Scientist: A tryptophan on a helix marks the site where this nanobody meets its target, a MarR family transcriptional regulator from the Terrabacteria group.

The target is: MNATVQKSGTRLMRGTGITNARWQAVSELFALEKRVTVSELARHMGLTRQAVQRLADEMVNDGLVEFAENPGDARAMHLLLTEAGRATYHDSLEREWQWANAIAEGFDTEQIARAVVLLEALTQKIQTDY

The starting nanobody is: QVQLVESGGGLVQAGGSLRLSCAASGYISSRYIIGWFRQAPGKEREGVAAMLAADGYTLYADSVKGRFTISRDKGKNTVYLQMDSLKPEDTATYYCAAGPPARFRYGLPQWGQGTQVTVSS

The predicted pose of the binder on its target:
Amino acid sequence: MNATVQKSGTRLMRGTGITNARWQAVSELFALEKRVTVSELARHMGLTRQAVQRLADEMVNDGLVEFAENPGDARAMHLLLTEAGRATYHDSLEREWQWANAIAEGFDTEQIARAVVLLEALTQKIQTDY
Amino acid sequence: QVQLVESGGGLVQAGGSLRLSCAASGYISSRYIIGWFRQAPGKEREGVAAMLAADGYTLYADSVKGRFTISRDKGKNTVYLQMDSLKPEDTATYYCAAGPPARFRYGLPQWGQGTQVTVSS
Repeated sequence: MNATVQKSGTRLMRGTGITNARWQAVSELFALEKRVTVSELARHMGLTRQAVQRLADEMVNDGLVEFAENPGDARAMHLLLTEAGRATYHDSLEREWQWANAIAEGFDTEQIARAVVLLEALTQKIQTDY
Repeated sequence: QVQLVESGGGLVQAGGSLRLSCAASGYISSRYIIGWFRQAPGKEREGVAAMLAADGYTLYADSVKGRFTISRDKGKNTVYLQMDSLKPEDTATYYCAAGPPARFRYGLPQWGQGTQVTVSS
């Protein structure tokens, strides 16, 4: 089930150069109102700093993200979406929103909604309990 | 949680116009998409138009581009769908929806109750 959903999402985004992990990172950078470091982005994503560092380096190489100076800590650069990164995110959303009904077909939507809410709540609790 | 209330549906002749409203109560995160879906009898629910809360970027189905315009009232937490040059195939129940993109991916955004739009020939 989970692998099939991820595979379908990956296939939907294939033509945009966005993987599921990249899409998650770009969506977090898009929605955050302040600049963030790799460590901060990793906390938002629920991934290790090392995984997010590799992802950020790839996205910088592809022109989707750039590093900027962090006045508060020169050793921990900020991440920013470029205009190309923002445009890629918009294009991915244009493709993605047409999938909403197809994925839920054949499932009890209330059961799925409860599961998503529970998983989101558990994820938030784990991330805040340092 | 966001609650969504649609209004503005009705009966209109082909070529006419309607304006749908979606009043949102509660917090709308910068991560949210807010928009409109529709469902005609015997068909699957399809996306019509949506707006990104973070930067106002708009999304449209190809079938409505140039005829429909999504907009929002800054400060009133209300999203509008202006529907011009209506065709009989636009007849459907129109639903407001809101949530982060992941919720839309799984078909589980917050939904309104829906408002009927009927376009007669």

What surrounds that tryptophan?

Colleague: Target Trp97 touches nanobody Phe37, Ala50 and Leu59, numbering sequentially along each chain. All structures and outcomes here are computed predictions, untested by experiment. Each mutant alters the template, the best nanobody so far.

Scientist: In CDR2, Tyr57 touches target His90 and hydrogen-bonds to Glu94, while Leu59 contacts target Leu93, Glu94 and Trp97. What do p.Tyr57Asn and p.Leu59Gly do?

Colleague: Predicted affinity falls sharply, and no reliable pose emerges. Shrinking both side chains probably strips away too much contact with this helix.

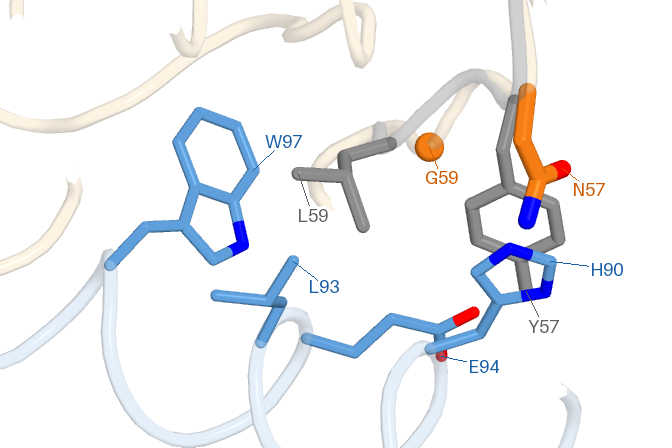
Mutations p.Tyr57Asn and p.Leu59Gly overlaid on the template's pose near target His90, Leu93, Glu94 and Trp97, with old side chains gray, new ones orange and target residues blue. Each close-up shows one of several predicted models, with close polar atoms joined by dashes; the text goes by what most predictions agree on, which may be fewer bonds.

Scientist: And p.Ala54Phe with p.Asp55Gln? Both original residues touch target Phe30, and Asp55 also engages target Arg86 and His90.

Colleague: A large predicted loss, with the nanobody's placement uncertain. Glutamine cannot preserve the salt bridge to Arg86, which may contribute.

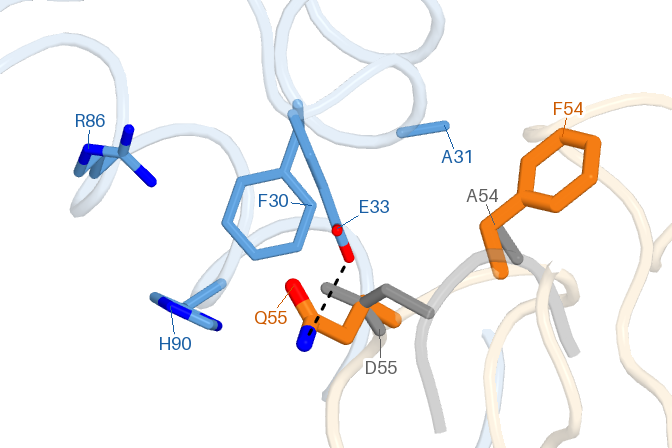
Mutations p.Ala54Phe and p.Asp55Gln near target Phe30, Arg86 and His90.

Scientist: What about p.Ala54Leu and p.Leu59Val, at the contacts with target Phe30 and Trp97?

Colleague: The modelled interface deteriorates severely, leaving no dependable arrangement. Valine may be too short to replace leucine, though either mutation could be responsible.

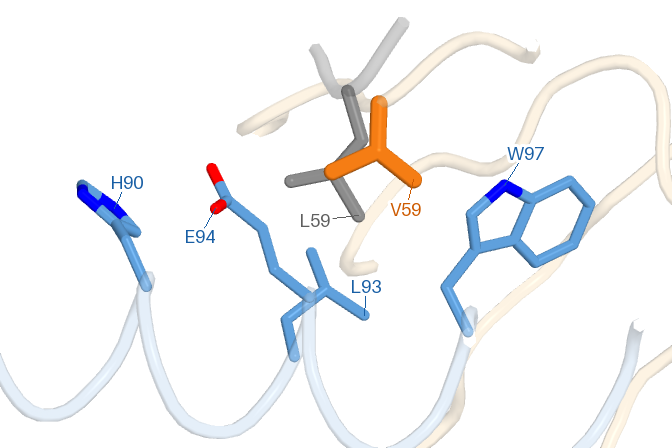
Mutation p.Leu59Val beside target Leu93, Glu94 and Trp97.

Scientist: Suppose p.Asp55Thr replaces the partner of target Arg86, and p.Leu59Ile reshapes the contact with Trp97?

Colleague: The modelled interaction gets much weaker, without a credible pose. Lost charge or branching close to the backbone might explain it.

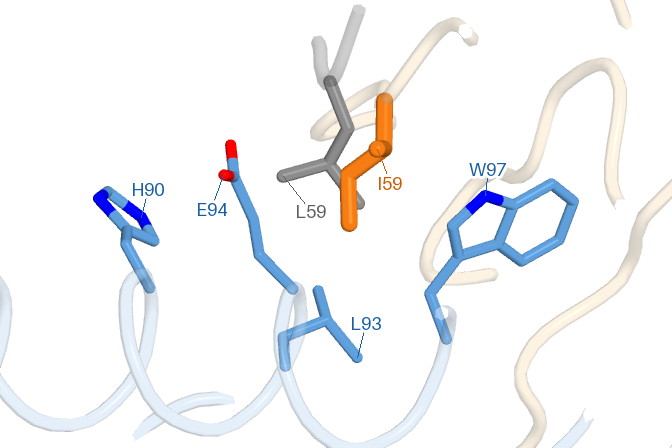
Mutation p.Leu59Ile beside target Leu93, Glu94 and Trp97.

Scientist: Nanobody Leu52 lies against target Phe30 and Leu93. How does p.Leu52Ile fare with p.Tyr57Leu, beside target His90 and Glu94?

Colleague: The pair is predicted to diminish binding greatly. The new contacts are uncertain, but losing tyrosine's ring and hydroxyl is a plausible cost.

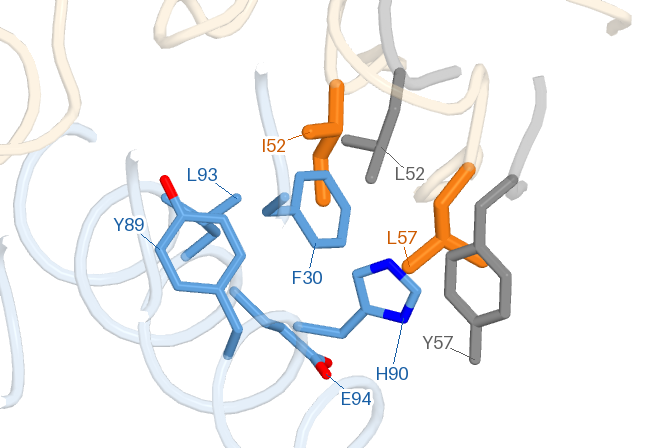
Mutations p.Leu52Ile and p.Tyr57Leu near target Phe30, His90, Leu93 and Glu94.

Scientist: Ile33 in CDR1 grazes target Leu93, and Pro101 in CDR3 rests against it. What about p.Ile33Arg with p.Pro101Glu?

Colleague: Predicted affinity is essentially unchanged, so the starting design remains the template. Arg33 forms a salt bridge with target Glu96, but Glu101 puts a negative charge near that same residue. The effects may cancel.

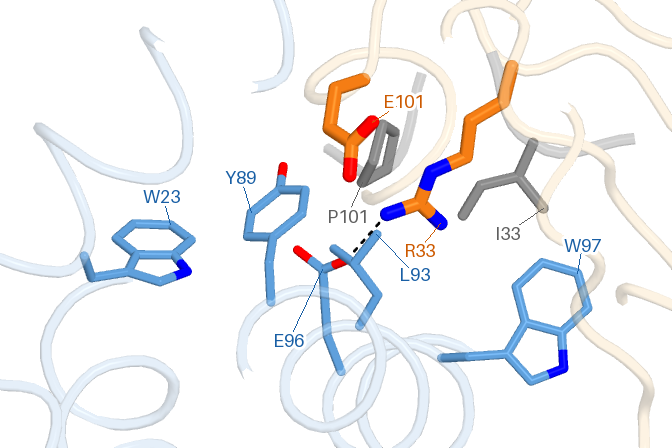
Mutations p.Ile33Arg and p.Pro101Glu near target Leu93, Glu96 and Trp97.

Scientist: Ser30 in CDR1 hydrogen-bonds to the backbone of target Ala31. What if p.Ser30Asn accompanies p.Leu59Phe, at the Trp97 contact?

Colleague: The modelled interface improves, and both mutations enter the template. Asn30 keeps the backbone bond and adds a hydrogen bond to target Glu33. Phe59 touches the same residues as leucine, perhaps covering them more fully, although nanobody Tyr57 loses contact with target Glu94. Either mutation could supply the gain.

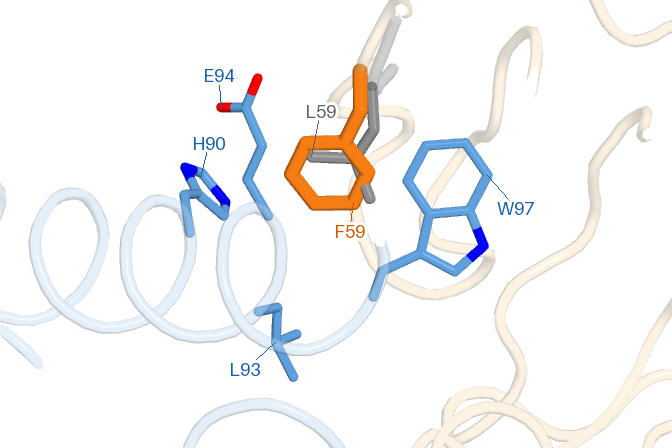
Mutation p.Leu59Phe beside target Leu93, Glu94 and Trp97.

Scientist: Consider p.Ala54Arg with p.Arg105Phe. Ala54 touches target Phe30, and Arg105 in CDR3 forms a salt bridge with target Glu96.

Colleague: Predicted affinity rises, and both are carried forward. Arg54 hydrogen-bonds to the backbone of Phe30, while Phe105 lies against target Leu93, Glu96 and Trp97. The pose shifts, bringing nanobody Tyr106 against target Glu96 and Ala100. Together, the added packing and backbone bond apparently outweigh the lost salt bridge.

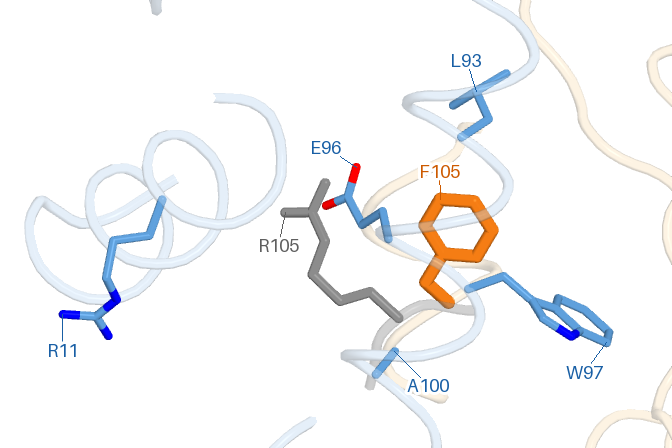
Mutation p.Arg105Phe near target Leu93, Glu96, Trp97 and Ala100.

Scientist: What happens when p.Phe59Leu restores leucine beside target Trp97, and p.Pro100Asp changes a CDR3 residue with no lasting target contact?

Colleague: That brings a predicted loss. Leu59 keeps the same partners and Asp100 finds none, but the pose shifts and nanobody Tyr106 loses packing against target Glu96, Ala100 and Ile112. Proline may help shape CDR3, though its effect cannot be separated from the ring's removal.

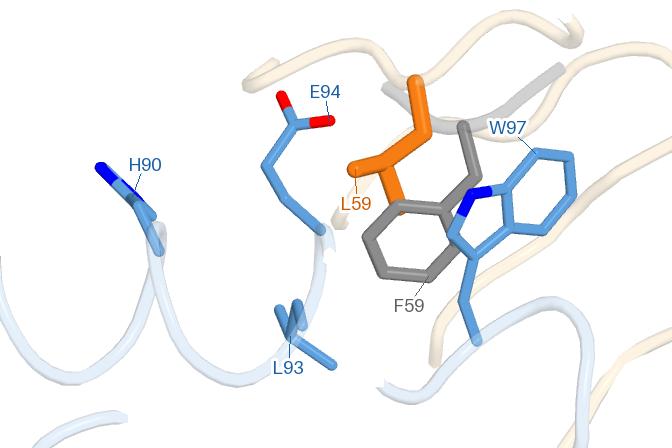
Mutation p.Phe59Leu beside target Leu93, Glu94 and Trp97.

Scientist: And p.Asp55Met with p.Thr58Val? Asp55 now touches target Phe30 and hydrogen-bonds to His90, while Thr58 in CDR2 has no consistent partner.

Colleague: Predicted affinity falls steeply. Met55 still touches Phe30 but loses the hydrogen bond, and Val58 only brushes target His90 and Glu94. This suggests that aspartate's polar contact matters.

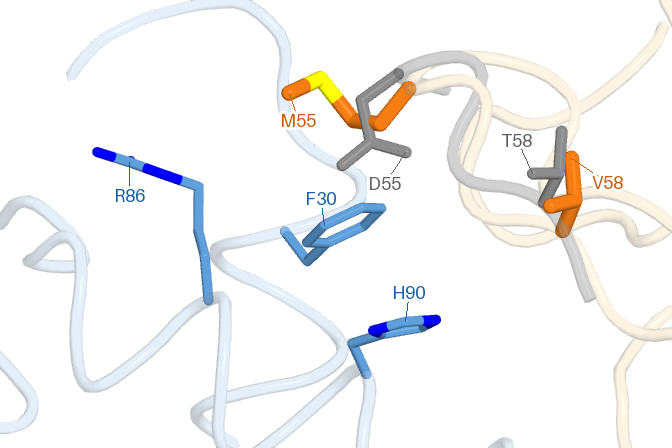
Mutations p.Asp55Met and p.Thr58Val near target Phe30, Arg86 and His90.

Scientist: Nanobody Tyr106 hydrogen-bonds to target Glu96 and nestles among Trp99, Ala100, Ile103, Ile112 and Val116. What about p.Tyr106Met with p.Asp55His, opposite target His90?

Colleague: The modelled interaction gets far weaker, and no trustworthy pose remains. Methionine probably fills that hydrophobic patch poorly and lacks the hydroxyl, but replacing Asp55 could also account for the result.

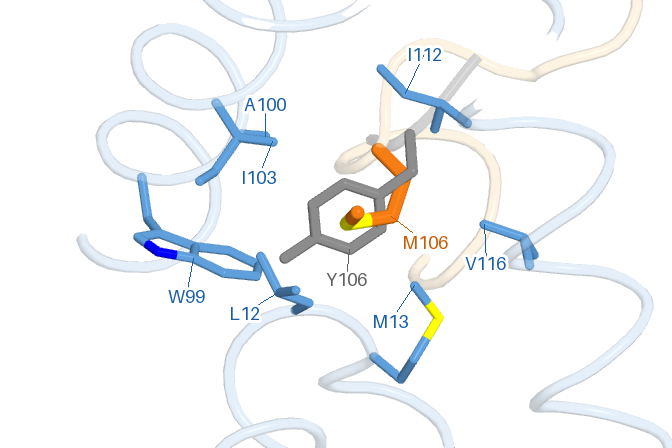
Mutation p.Tyr106Met among target Trp99, Ala100, Ile103, Ile112 and Val116.

Scientist: Ala50 in CDR2 touches target Trp97, and Leu108 in CDR3 touches target Ala113 and Val117. How do p.Ala50Val and p.Leu108Gly fare?

Colleague: Predicted binding stays about level, and the template stands. Val50 retains the Trp97 contact, while Gly108 scarcely reaches Ala113. Leucine's bulk may be dispensable, unless valine is compensating.

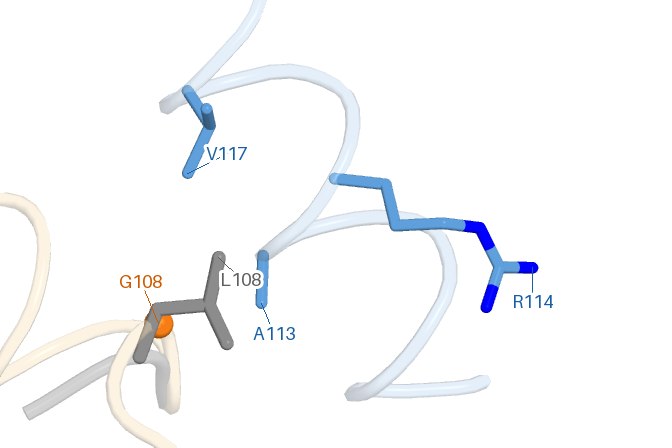
Mutation p.Leu108Gly near target Ala113, Arg114 and Val117.

Scientist: Arg31 in CDR1 forms a salt bridge with target Glu28. What follows from p.Arg31Pro plus p.Phe59Ile, at the Trp97 contact?

Colleague: The modelled interface deteriorates. Pro31 touches target Phe30 and Ala31 but gives up the salt bridge, and Ile59 meets the same partners as phenylalanine with a smaller surface. Both changes could contribute.

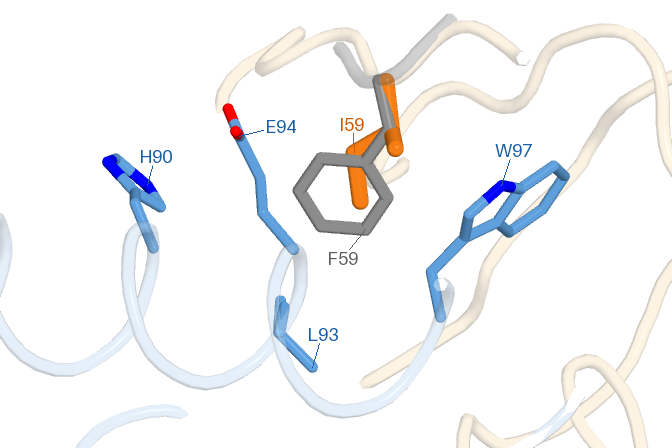
Mutation p.Phe59Ile beside target Leu93, Glu94 and Trp97.

Scientist: Take p.Arg54Glu with p.Arg103Lys. Arg54 bonds to the backbone of target Phe30, while Arg103 in CDR3 pairs with target Glu120 and touches Val117.

Colleague: They are predicted to diminish binding. Glu54 trades the backbone bond for a salt bridge with target Arg86, and Lys103 makes no stable contact. Arginine's reach and its broad hydrogen-bonding group may matter beyond its charge.

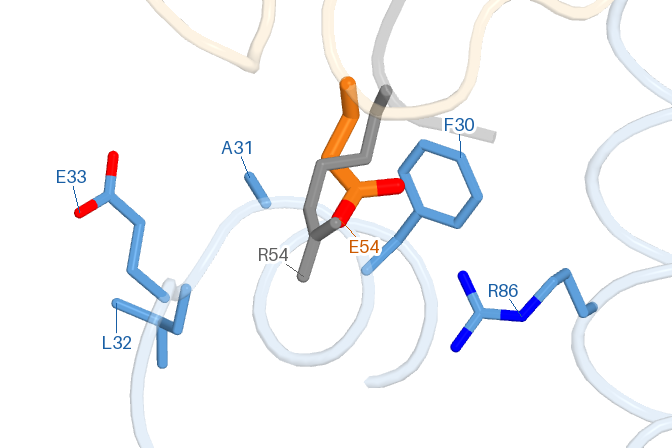
Mutation p.Arg54Glu near target Phe30, Ala31 and Arg86.

Scientist: What about p.Thr58Asn with p.Phe105Glu? Thr58 has no regular partner, whereas Phe105 contacts target Leu93, Glu96 and Trp97.

Colleague: The modelled interaction gets weaker, and the nanobody adopts a different pose. Asn58 remains unengaged, while Glu105 ends up near the like charge of target Glu28. A carboxylate probably suits the original hydrophobic and acidic surroundings poorly.

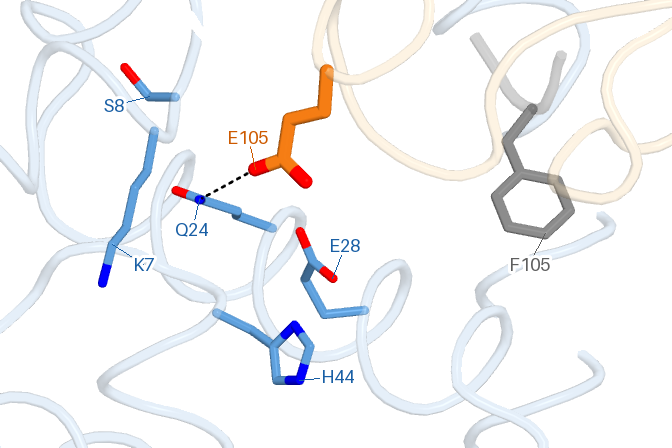
Mutation p.Phe105Glu near target Gln24, Glu28 and His44, with the template overlaid on the new pose.

Scientist: And p.Leu108Ala with p.Pro109Gly? Leu108 touches target Ala113 and Val117, and the neighbouring proline has no persistent contact.

Colleague: The pair is predicted to boost binding and joins the template. Ala108 keeps only the Ala113 contact, Gly109 makes none, and nanobody framework residue Glu44 now touches target Thr109. A smaller, more flexible end to CDR3 might let the nanobody settle better, but the contacts do not clearly explain the gain.

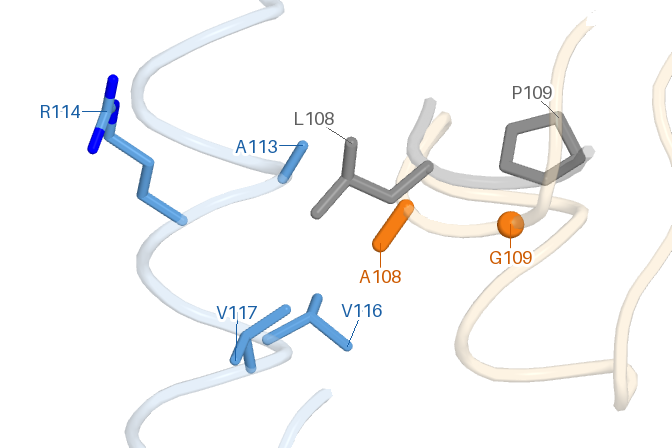
Mutations p.Leu108Ala and p.Pro109Gly near target Ala113, Val116 and Val117.

Scientist: Which design comes out best overall?

Colleague: The one carrying p.Ser30Asn, p.Ala54Arg, p.Leu59Phe, p.Arg105Phe, p.Leu108Ala and p.Pro109Gly. It shows a large predicted gain over the start, although confidence in its interface is only moderate.

Its sequence is: QVQLVESGGGLVQAGGSLRLSCAASGYISNRYIIGWFRQAPGKEREGVAAMLARDGYTFYADSVKGRFTISRDKGKNTVYLQMDSLKPEDTATYYCAAGPPARFFYGAGQWGQGTQVTVSS

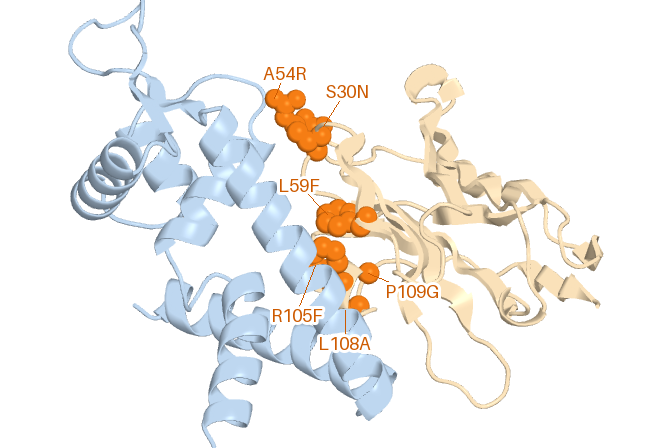
The whole final complex, with the target pale blue, the nanobody pale orange and side chains that differ from the start as orange spheres.

Scientist: So what does this target want from a binder?

Colleague: The predictions favor aromatic side chains against its helices: nanobody Phe59 and Phe105 around target Leu93 and Trp97, Tyr57 beside target His90, and Tyr106 in the patch around target Ile103. Nanobody Leu52 adds hydrophobic contact with target Phe30.

Around that core, they favor well-matched polar groups: nanobody Asn30 with target Glu33, Arg31 with target Glu28, Arg54 with the target backbone, Asp55 with target His90, and Arg103 with target Glu120. Small residues suit nanobody positions 108 and 109.

They disfavor replacing Asp55, giving up the rings at 57, 59 or 106, and putting an acid at 105. Because the mutations come in pairs, each single-position preference remains an inference.